# Designing a minibinder against ApaG

Our target is the protein ApaG from a BD1-7 clade bacterium.

Target sequence: MSEPQADIEIEVETQYLENESELDQSRYVFAYNIRITNHSPMPIKLVSRYWHITDADEKVQEVNGEGVVGQQPRLEEGQSFQYTSGVILDTPAGIMEGYYDFVSDLGDVIKAPIPPFTLANPASLH

Starting binder: QELSDEEWWKLLLPKIADIIRKVIEALEKRNGGGSAAPYDFESDPEFIRAVRELEEEVARERQ

The two are predicted to dock like this:
């Protein structure tokens, strides 16, 4: 029997926030919701996050931070946690990706990749 | 009736958008109205406090 492996599912929803955006100032605002589910038998605690953000002009911005919106949730087997945050781009579209770092009760560090997802003003999808 | 997690996030979204707007307005006041990208809302103390209070309020209303 092999050692248990963390199976962390990350689901993303996005929403363009038209009323918070200001096109004359090249400000495009989006909300994103992240749902994290621990499918492994091993409990894990979210410690930190990393975001790699690429806009339509290929400018890259990186974010490192502890927790998510002031929280470091602990997820037992089968538990989910979700949160919502925002992002500002200088262009009407971009891509976000990155990872979360988790720590198991045994002290193992587990890096969970966040699948790349697109941010786009729906009117710009031609 | 019970709502899915997706339905709950969509109910919260307009209020979170208002929080985002207020944070942006505070940034513009401090920075003179220039572009604020990138900005890390997930680390912003005002955003954190407001979102946490909103989520607690909604949790009480579900009881």
């Amino acid at each position: 029997m092999s050692e248990p492996q963390a199976d962390i599912e990350i689901e993303v929803e996005t929403q363009y926030l038209e009323n918070e955006s200001e096109l004359d100032q090249s400000r495009y605002v989006f909300a994103y919701n992240i749902r994290i589910t621990n499918h492994s038998p091993m409990p894990i605690k979210l410690v930190s996050r990393y975001w790699h953000i690429t806009d339509a002009d290929e400018k890259v911005q990186e974010v490192n931070g502890e927790g998510v919106v002031g929280q470091q949730p602990r997820l037992e087997e089968g538990q989910s946690f979700q949160y919502t945050s925002g992002v500002i781009l200088d262009t009407p579209a971009g891509i976000m990706e990155g990872y979360y770092d988790f720590v198991s009760d045994l002290g193992d560090v587990i890096k969970a990749p966040i699948p790349p997802f697109t941010l786009a003003n729906p009117a710009s999808l031609h | 009736q019970e709502l899915s997690d997706e339905e709950w996030w969509k109910l919260l979204l307009p209020k979170i958008a208002d929080i985002i707007r207020k944070v942006i307005e505070a940034l513009e006041k401090r920075n003179g109205g220039g572009s604020a990208a990138p900005y890390d809302f997930e680390s912003d103390p005002e955003f954190i406090r407001a979102v946490r209070e909103l989520e607690e309020e909604v949790a009480r209303e579900r009881q």

Every structure and every change in binding we discuss is computed rather than measured.

## 1. Glu6→Tyr/Ile24→Gly

Our first template, the design to beat, is the starting binder. In its first helix, Glu6 sits near the target's like-charged Glu13, and Ile24 rests against the target's Arg27, Val29 and Ile88.

Predicted binding after these substitutions is worse than the template's. Tyr6 meets Glu13, but Gly24 only grazes its neighbors. Lost packing and glycine's poor fit to helices may be responsible, though we cannot separate the substitutions.

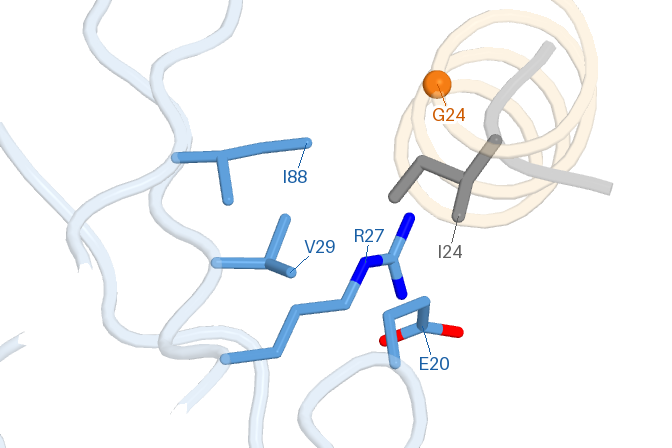
Ile24→Gly near Arg27, Val29 and Ile88, with the old side chain gray, the new orange and target residues blue. Throughout, dashed lines are the polar contacts of just the one model drawn; the text goes by what most predictions agree on, which may be fewer bonds.

## 2. Ala37→Phe/Glu42→Trp

Now to the binder's loop. Ala37 has no steady partner, while Glu42 forms a salt bridge with the target's Arg49 and hydrogen bonds with Tyr32, Trp51 and Tyr83.

The predicted outcome is a large loss of affinity. Phe37 hardly reaches the target. Trp42 finds hydrophobic neighbors but gives up the salt bridge and much of the original polar network, probably a poor trade.

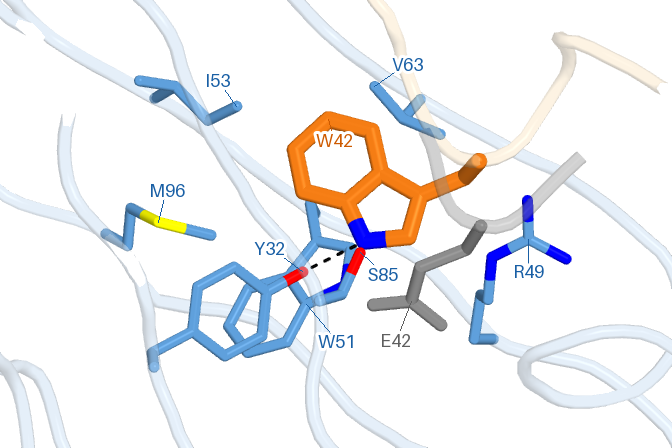
Glu42→Trp among the target's Tyr32, Arg49 and Trp51.

## 3. Asp5→Asn/Arg52→Trp

The binder's Asp5 pairs with the target's Arg35, and Arg52, in the second helix, touches the target's Gln71.

Set against the template, this variant is predicted to be an equivalent binder. Asn5 hydrogen-bonds to the target's Asn33, and Trp52 to the backbone of Val69, perhaps offsetting the lost salt bridge.

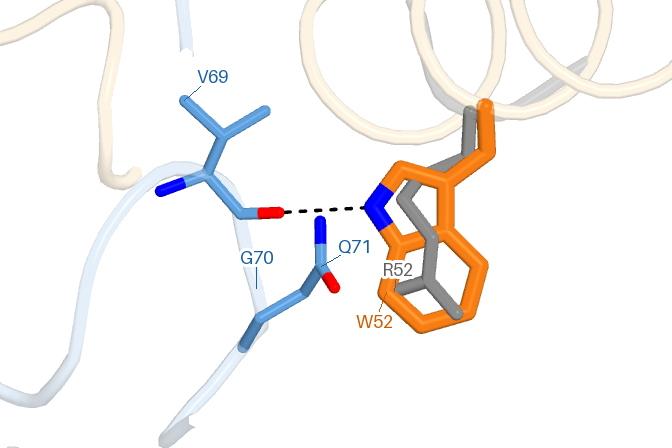
Arg52→Trp beside the target's Val69, Gly70 and Gln71.

## 4. Ile24→Arg

We return to the binder's Ile24, against the target's Arg27, Val29 and Ile88.

Predicted binding is better than the template's, so this becomes our template. Arg24 keeps touching Arg27 and Ile88, despite sharing Arg27's charge. Its own contacts hardly explain the gain; new ones elsewhere, from the binder's Ala17, Ile20 and Tyr39, may contribute.

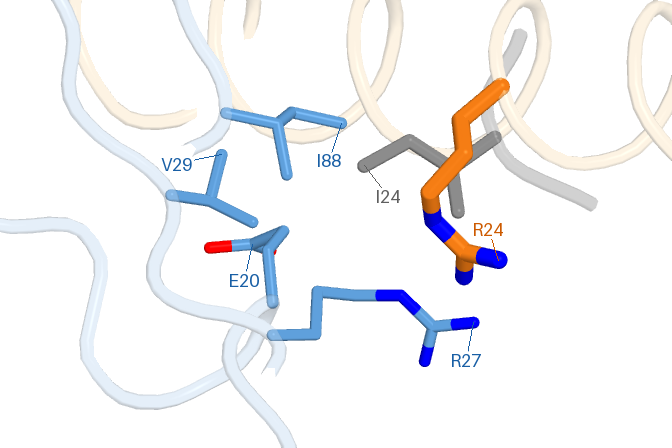
Ile24→Arg near the target's Glu20, Arg27 and Ile88.

## 5. Leu13→Phe/Asp40→Glu

The binder's Leu13 touches the target's Gln15. In the loop, Asp40 pairs with the target's Arg49 and contacts Val63.

Here the prediction is a loss of affinity. Both larger residues add contacts, and Glu40 keeps the salt bridge, but the binder shifts and loses contacts near its N-terminus. The extra bulk may disturb how it sits.

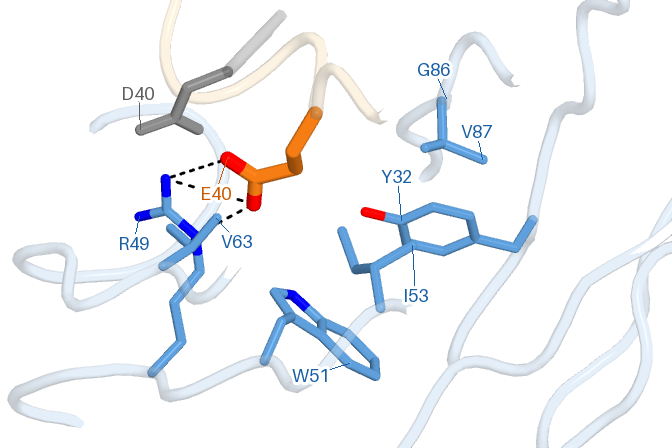
Asp40→Glu near the target's Arg49, Trp51 and Val63.

## 6. Trp8→Tyr/Pro38→Phe

The binder's Trp8 makes no lasting contact, and Pro38, in the loop, touches only the target's Gln61.

This variant is a stronger predicted binder than the template, and we carry both substitutions forward. Tyr8 just brushes the target's Gln82. Phe38 spreads across Ile53, Asp55, Lys59, Gln61 and Leu89, and its backbone hydrogen-bonds to that of Ile88. Nearby, the binder's Ser35 and Ala37 pick up the target's Asp90 and Leu89. An aromatic ring covering this partly hydrophobic patch is the likelier explanation, though it is not tested alone.

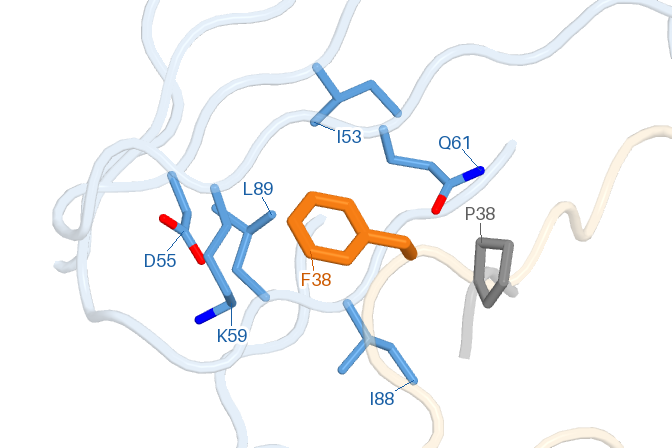
Pro38→Phe among the target's Ile53, Gln61, Ile88 and Leu89.

## 7. Tyr39→Trp/Arg52→Gly

The binder's Tyr39 skims the target's Gly86, and Arg52 lies against Gln71.

Modelled binding is on par with the template's. Neither replacement holds a contact, suggesting that these side chains contribute little.

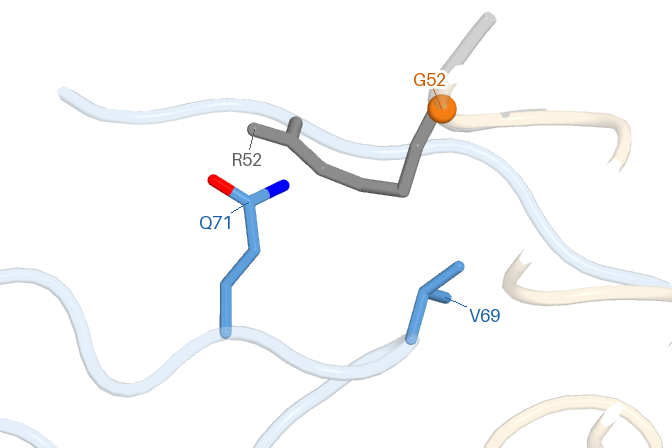
Arg52→Gly near the target's Val69 and Gln71.

## 8. Asp40→His

Next we change only the binder's Asp40, partner to the target's Arg49 and Val63.

The computed outcome is a loss of affinity. His40 touches more residues and hydrogen-bonds to the target's Tyr32, but the salt bridge goes, as does the bond from the binder's Glu42 to Tyr83. Together with step 5, this suggests that both charge and small size matter here.

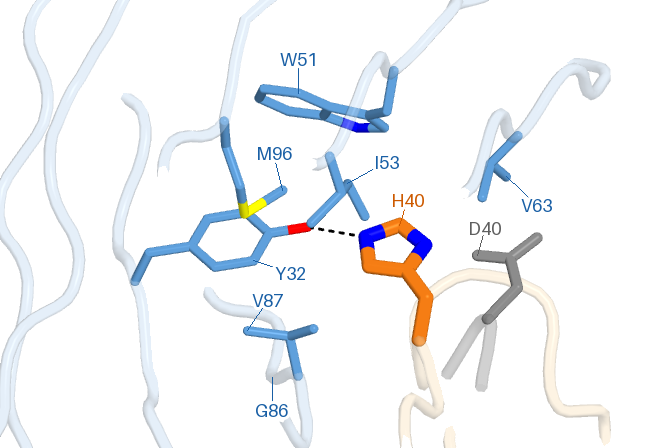
Asp40→His among the target's Tyr32, Trp51 and Val63.

## 9. Ser35→Gln

The binder's Ser35, in the loop, hydrogen-bonds to the target's Asp90.

Against the template, the variant is predicted to bind more weakly. Gln35 bonds to the backbone of the target's Gln25 instead, and the binder's Ala37 and Phe38 lose contacts. The short serine probably helps hold this stretch in place.

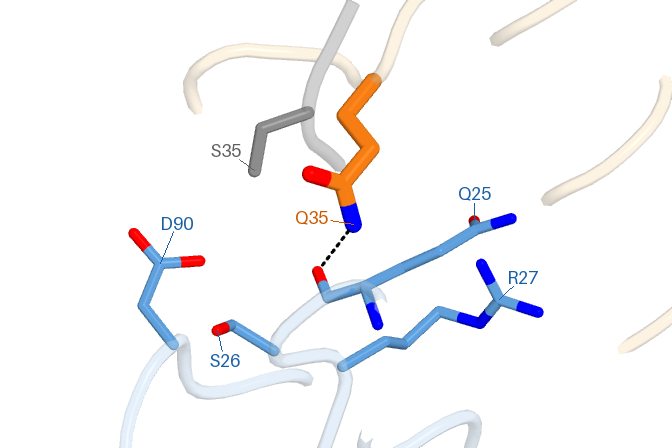
Ser35→Gln near the target's Gln25 and Asp90.

## 10. Ala37→Tyr/Glu42→Tyr

The binder's Ala37 now touches the target's Leu89, while Glu42 holds its polar network around Arg49.

Predicted binding is far worse than the template's. No reliable binding arrangement emerges, so we have no contacts to interpret. As in step 2, either aromatic ring could be responsible.

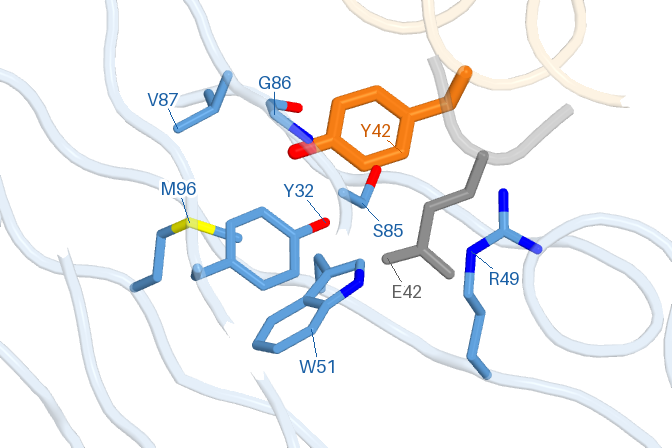
Glu42→Tyr, laid onto the earlier design's pose, near the target's Tyr32, Arg49 and Trp51.

## 11. Phe38→Met/Ile48→Met

The binder's Phe38 covers the patch around the target's Ile53 and Leu89. Ile48, in the second helix, meets Val69 and Gly70.

We get a large predicted loss of affinity. Met48 keeps those partners, but Met38 loses Asp55, Lys59 and the backbone bond to Ile88. That points toward the missing ring, without clearing Met48.

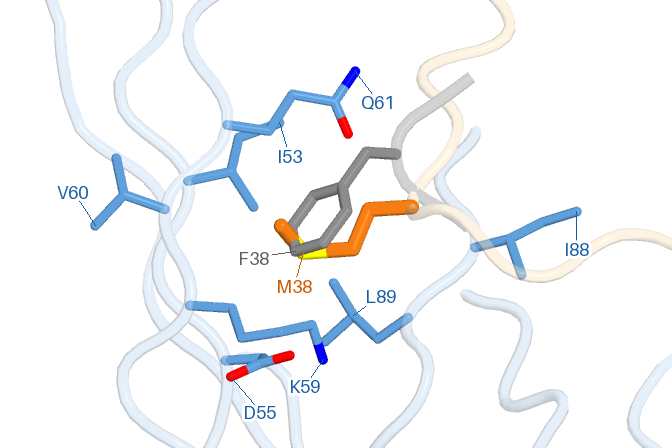
Phe38→Met near the target's Ile53, Gln61 and Leu89.

## 12. Asp5→Ala/Trp9→Phe

The binder's Asp5 now only grazes the target's Arg35 and Gln82. Trp9 hydrogen-bonds to the target's Glu13 and lies across Gln15, Ala31, Asn33 and Thr84.

The variant is a stronger predicted binder and becomes the template. Ala5 settles against Arg35, while Phe9 gives up the hydrogen bond but adds Thr14 and Tyr32. Smaller side chains may let the helix fit these strands more closely; the credit belongs to the pair.

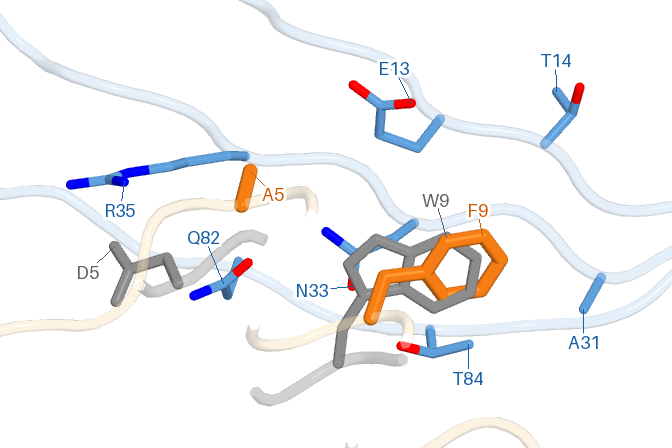
Asp5→Ala/Trp9→Phe against the target's Glu13, Ala31, Asn33 and Arg35.

## 13. Glu55→Arg

In the binder's second helix, Glu55 has only glancing contact with the target's Gln71, Gln82 and Tyr83.

Computed binding matches the template's. Arg55 reaches Phe81 and the backbone of Gln82, while contacts elsewhere fade. This peripheral position seems indifferent to charge reversal.

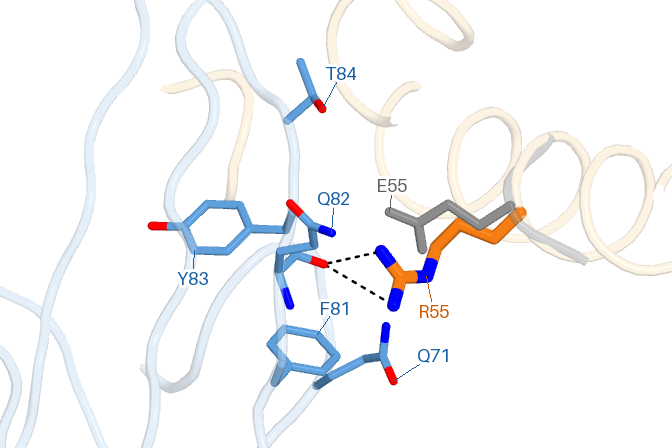
Glu55→Arg near the target's Phe81 and Gln82.

## 14. Glu6→Lys/Asp44→Asn

The binder's Glu6 touches the target's Glu13, like charge against like, and Asp44 has no regular partner.

The predicted result is a loss of affinity. Lys6 touches Glu13 without forming a salt bridge, and Asn44 stays unengaged. These contacts don't explain the loss, although the loop does release the target's Leu89 and Asp90.

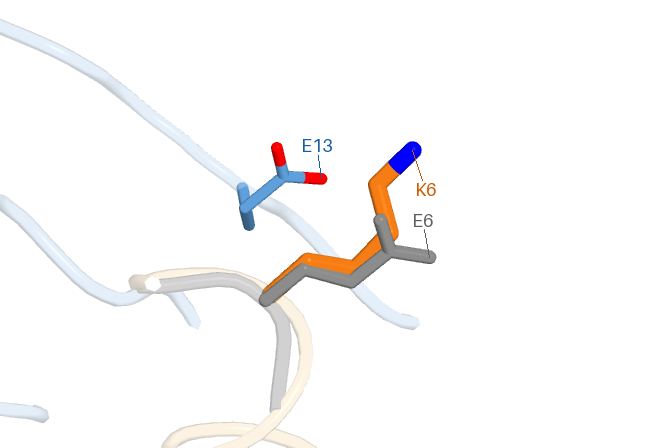
Glu6→Lys beside the target's Glu13.

## 15. Ile20→Trp/Glu42→Tyr

The binder's Ile20 rests on the target's Gly86, and Glu42 bonds to Tyr32, Arg49, Trp51 and Tyr83.

This variant is predicted to be a far weaker binder than the template, and its placement is uncertain. Trp20 may contribute, but an aromatic residue at 42 is the common thread with steps 2 and 10.

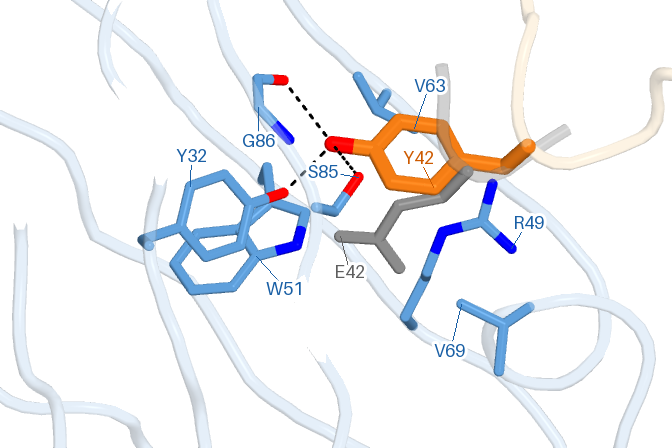
Glu42→Tyr near the target's Tyr32, Arg49 and Trp51.

## 16. Tyr8→Arg/Glu42→Gln

The binder's Tyr8 contacts the target's Gln82, and Glu42 again starts out paired with Arg49.

Predicted binding is level with the template's. Arg8 keeps Gln82. Gln42 loses the salt bridge but retains the packing and bonds to Tyr32 and the Val69 backbone. Unless Arg8 is compensating, shape and polarity seem to matter more at 42 than charge.

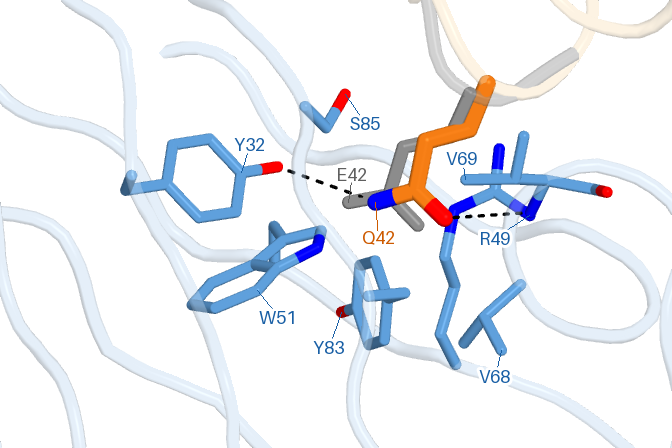
Glu42→Gln among the target's Tyr32, Arg49 and Val69.

## 17. Ala5→Met/Leu13→Glu

The binder's Ala5 touches the target's Arg35, and Leu13 lies against Gln15 and Leu17.

The prediction is no change in affinity. Glu13 on the binder keeps leucine's partners, while Met5 extends over the target's strands around Val12 and Ile34. Either both substitutions are tolerated or their effects cancel.

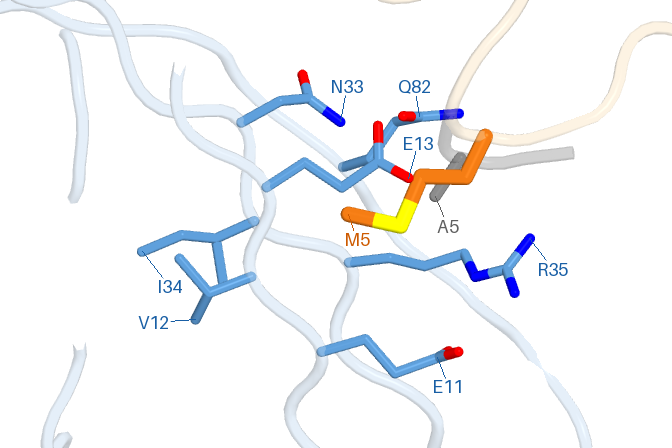
Ala5→Met near the target's Glu11, Val12, Ile34 and Arg35.

## 18. Ala5→Ser/Arg24→Ile

The binder's Ala5 sits against the target's Arg35, and Arg24 against Arg27 and Ile88.

Compared with the template, this is a weaker predicted binder. Ser5 keeps its contact and Ile24 regains Val29, but the binder's Ala17 loses the target's Glu20. This mirrors step 4, suggesting that arginine helps indirectly, though Ser5 may share the cost.

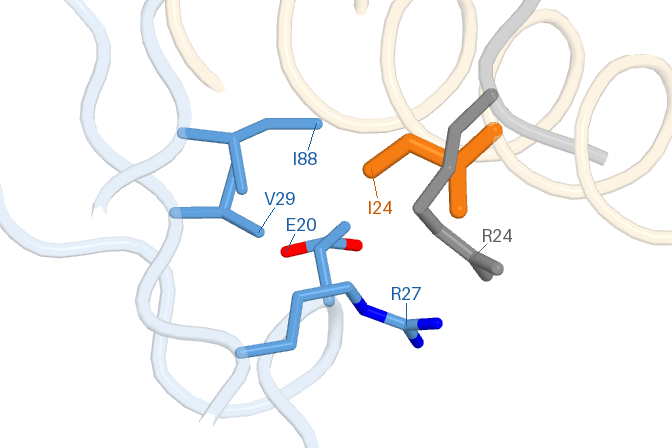
Arg24→Ile near the target's Arg27, Val29 and Ile88.

## 19. Leu13→Arg

The binder's Leu13 spans the target's Gln15 and Leu17.

Modelled binding is far worse than the template's. Arg13 keeps only Gln15, and the distant Phe38 loses its backbone bond to the target's Ile88. Since glutamate is tolerated in step 17, arginine's length or positive charge may be what unsettles the binder.

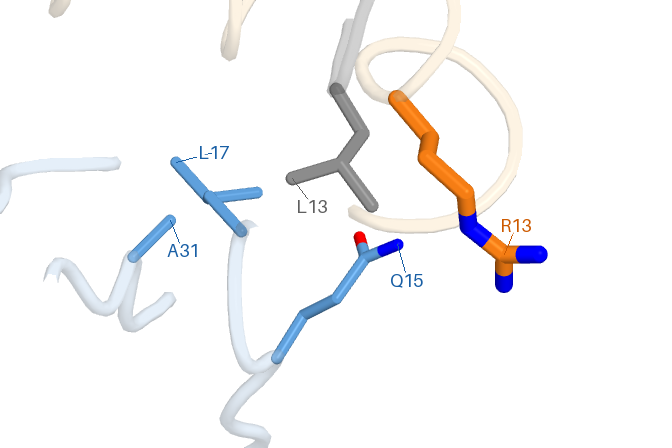
Leu13→Arg near the target's Gln15, Leu17 and Ala31.

## What this target wants

The best design comes from step 12 and carries Asp5→Ala/Trp8→Tyr/Trp9→Phe/Ile24→Arg/Pro38→Phe. It is predicted to bind far better than the start, with a confidently modelled interface.

Final binder: QELSAEEYFKLLLPKIADIIRKVREALEKRNGGGSAAFYDFESDPEFIRAVRELEEEVARERQ

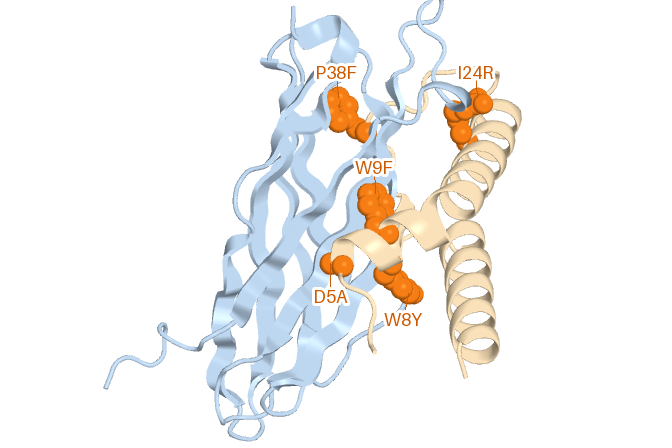
The final complex, with the target pale blue, the binder pale orange and substituted side chains as orange spheres.

The predictions put much of the interface in the binder's loop. They favor serine at 35 for the target's Asp90, phenylalanine at 38 over Ile53 and Leu89, and a short aspartate at 40 for Arg49. Position 42 suits glutamate, or perhaps glutamine, to bond with the polar groups around Tyr32.

In the binder's first helix, they favor Phe9 together with Ala5, leucine at 13 and arginine at 24. The second helix covers the target's Val69 with the hydrophobic Phe47, Ile48 and Val51, while positions 52 and 55 appear forgiving.

They argue against aromatic residues at 42, bulkier ones at 35 or 40, and arginine at 13. Above all, they favor keeping the loop seated, since extra contacts at one position often come at the expense of its neighbors.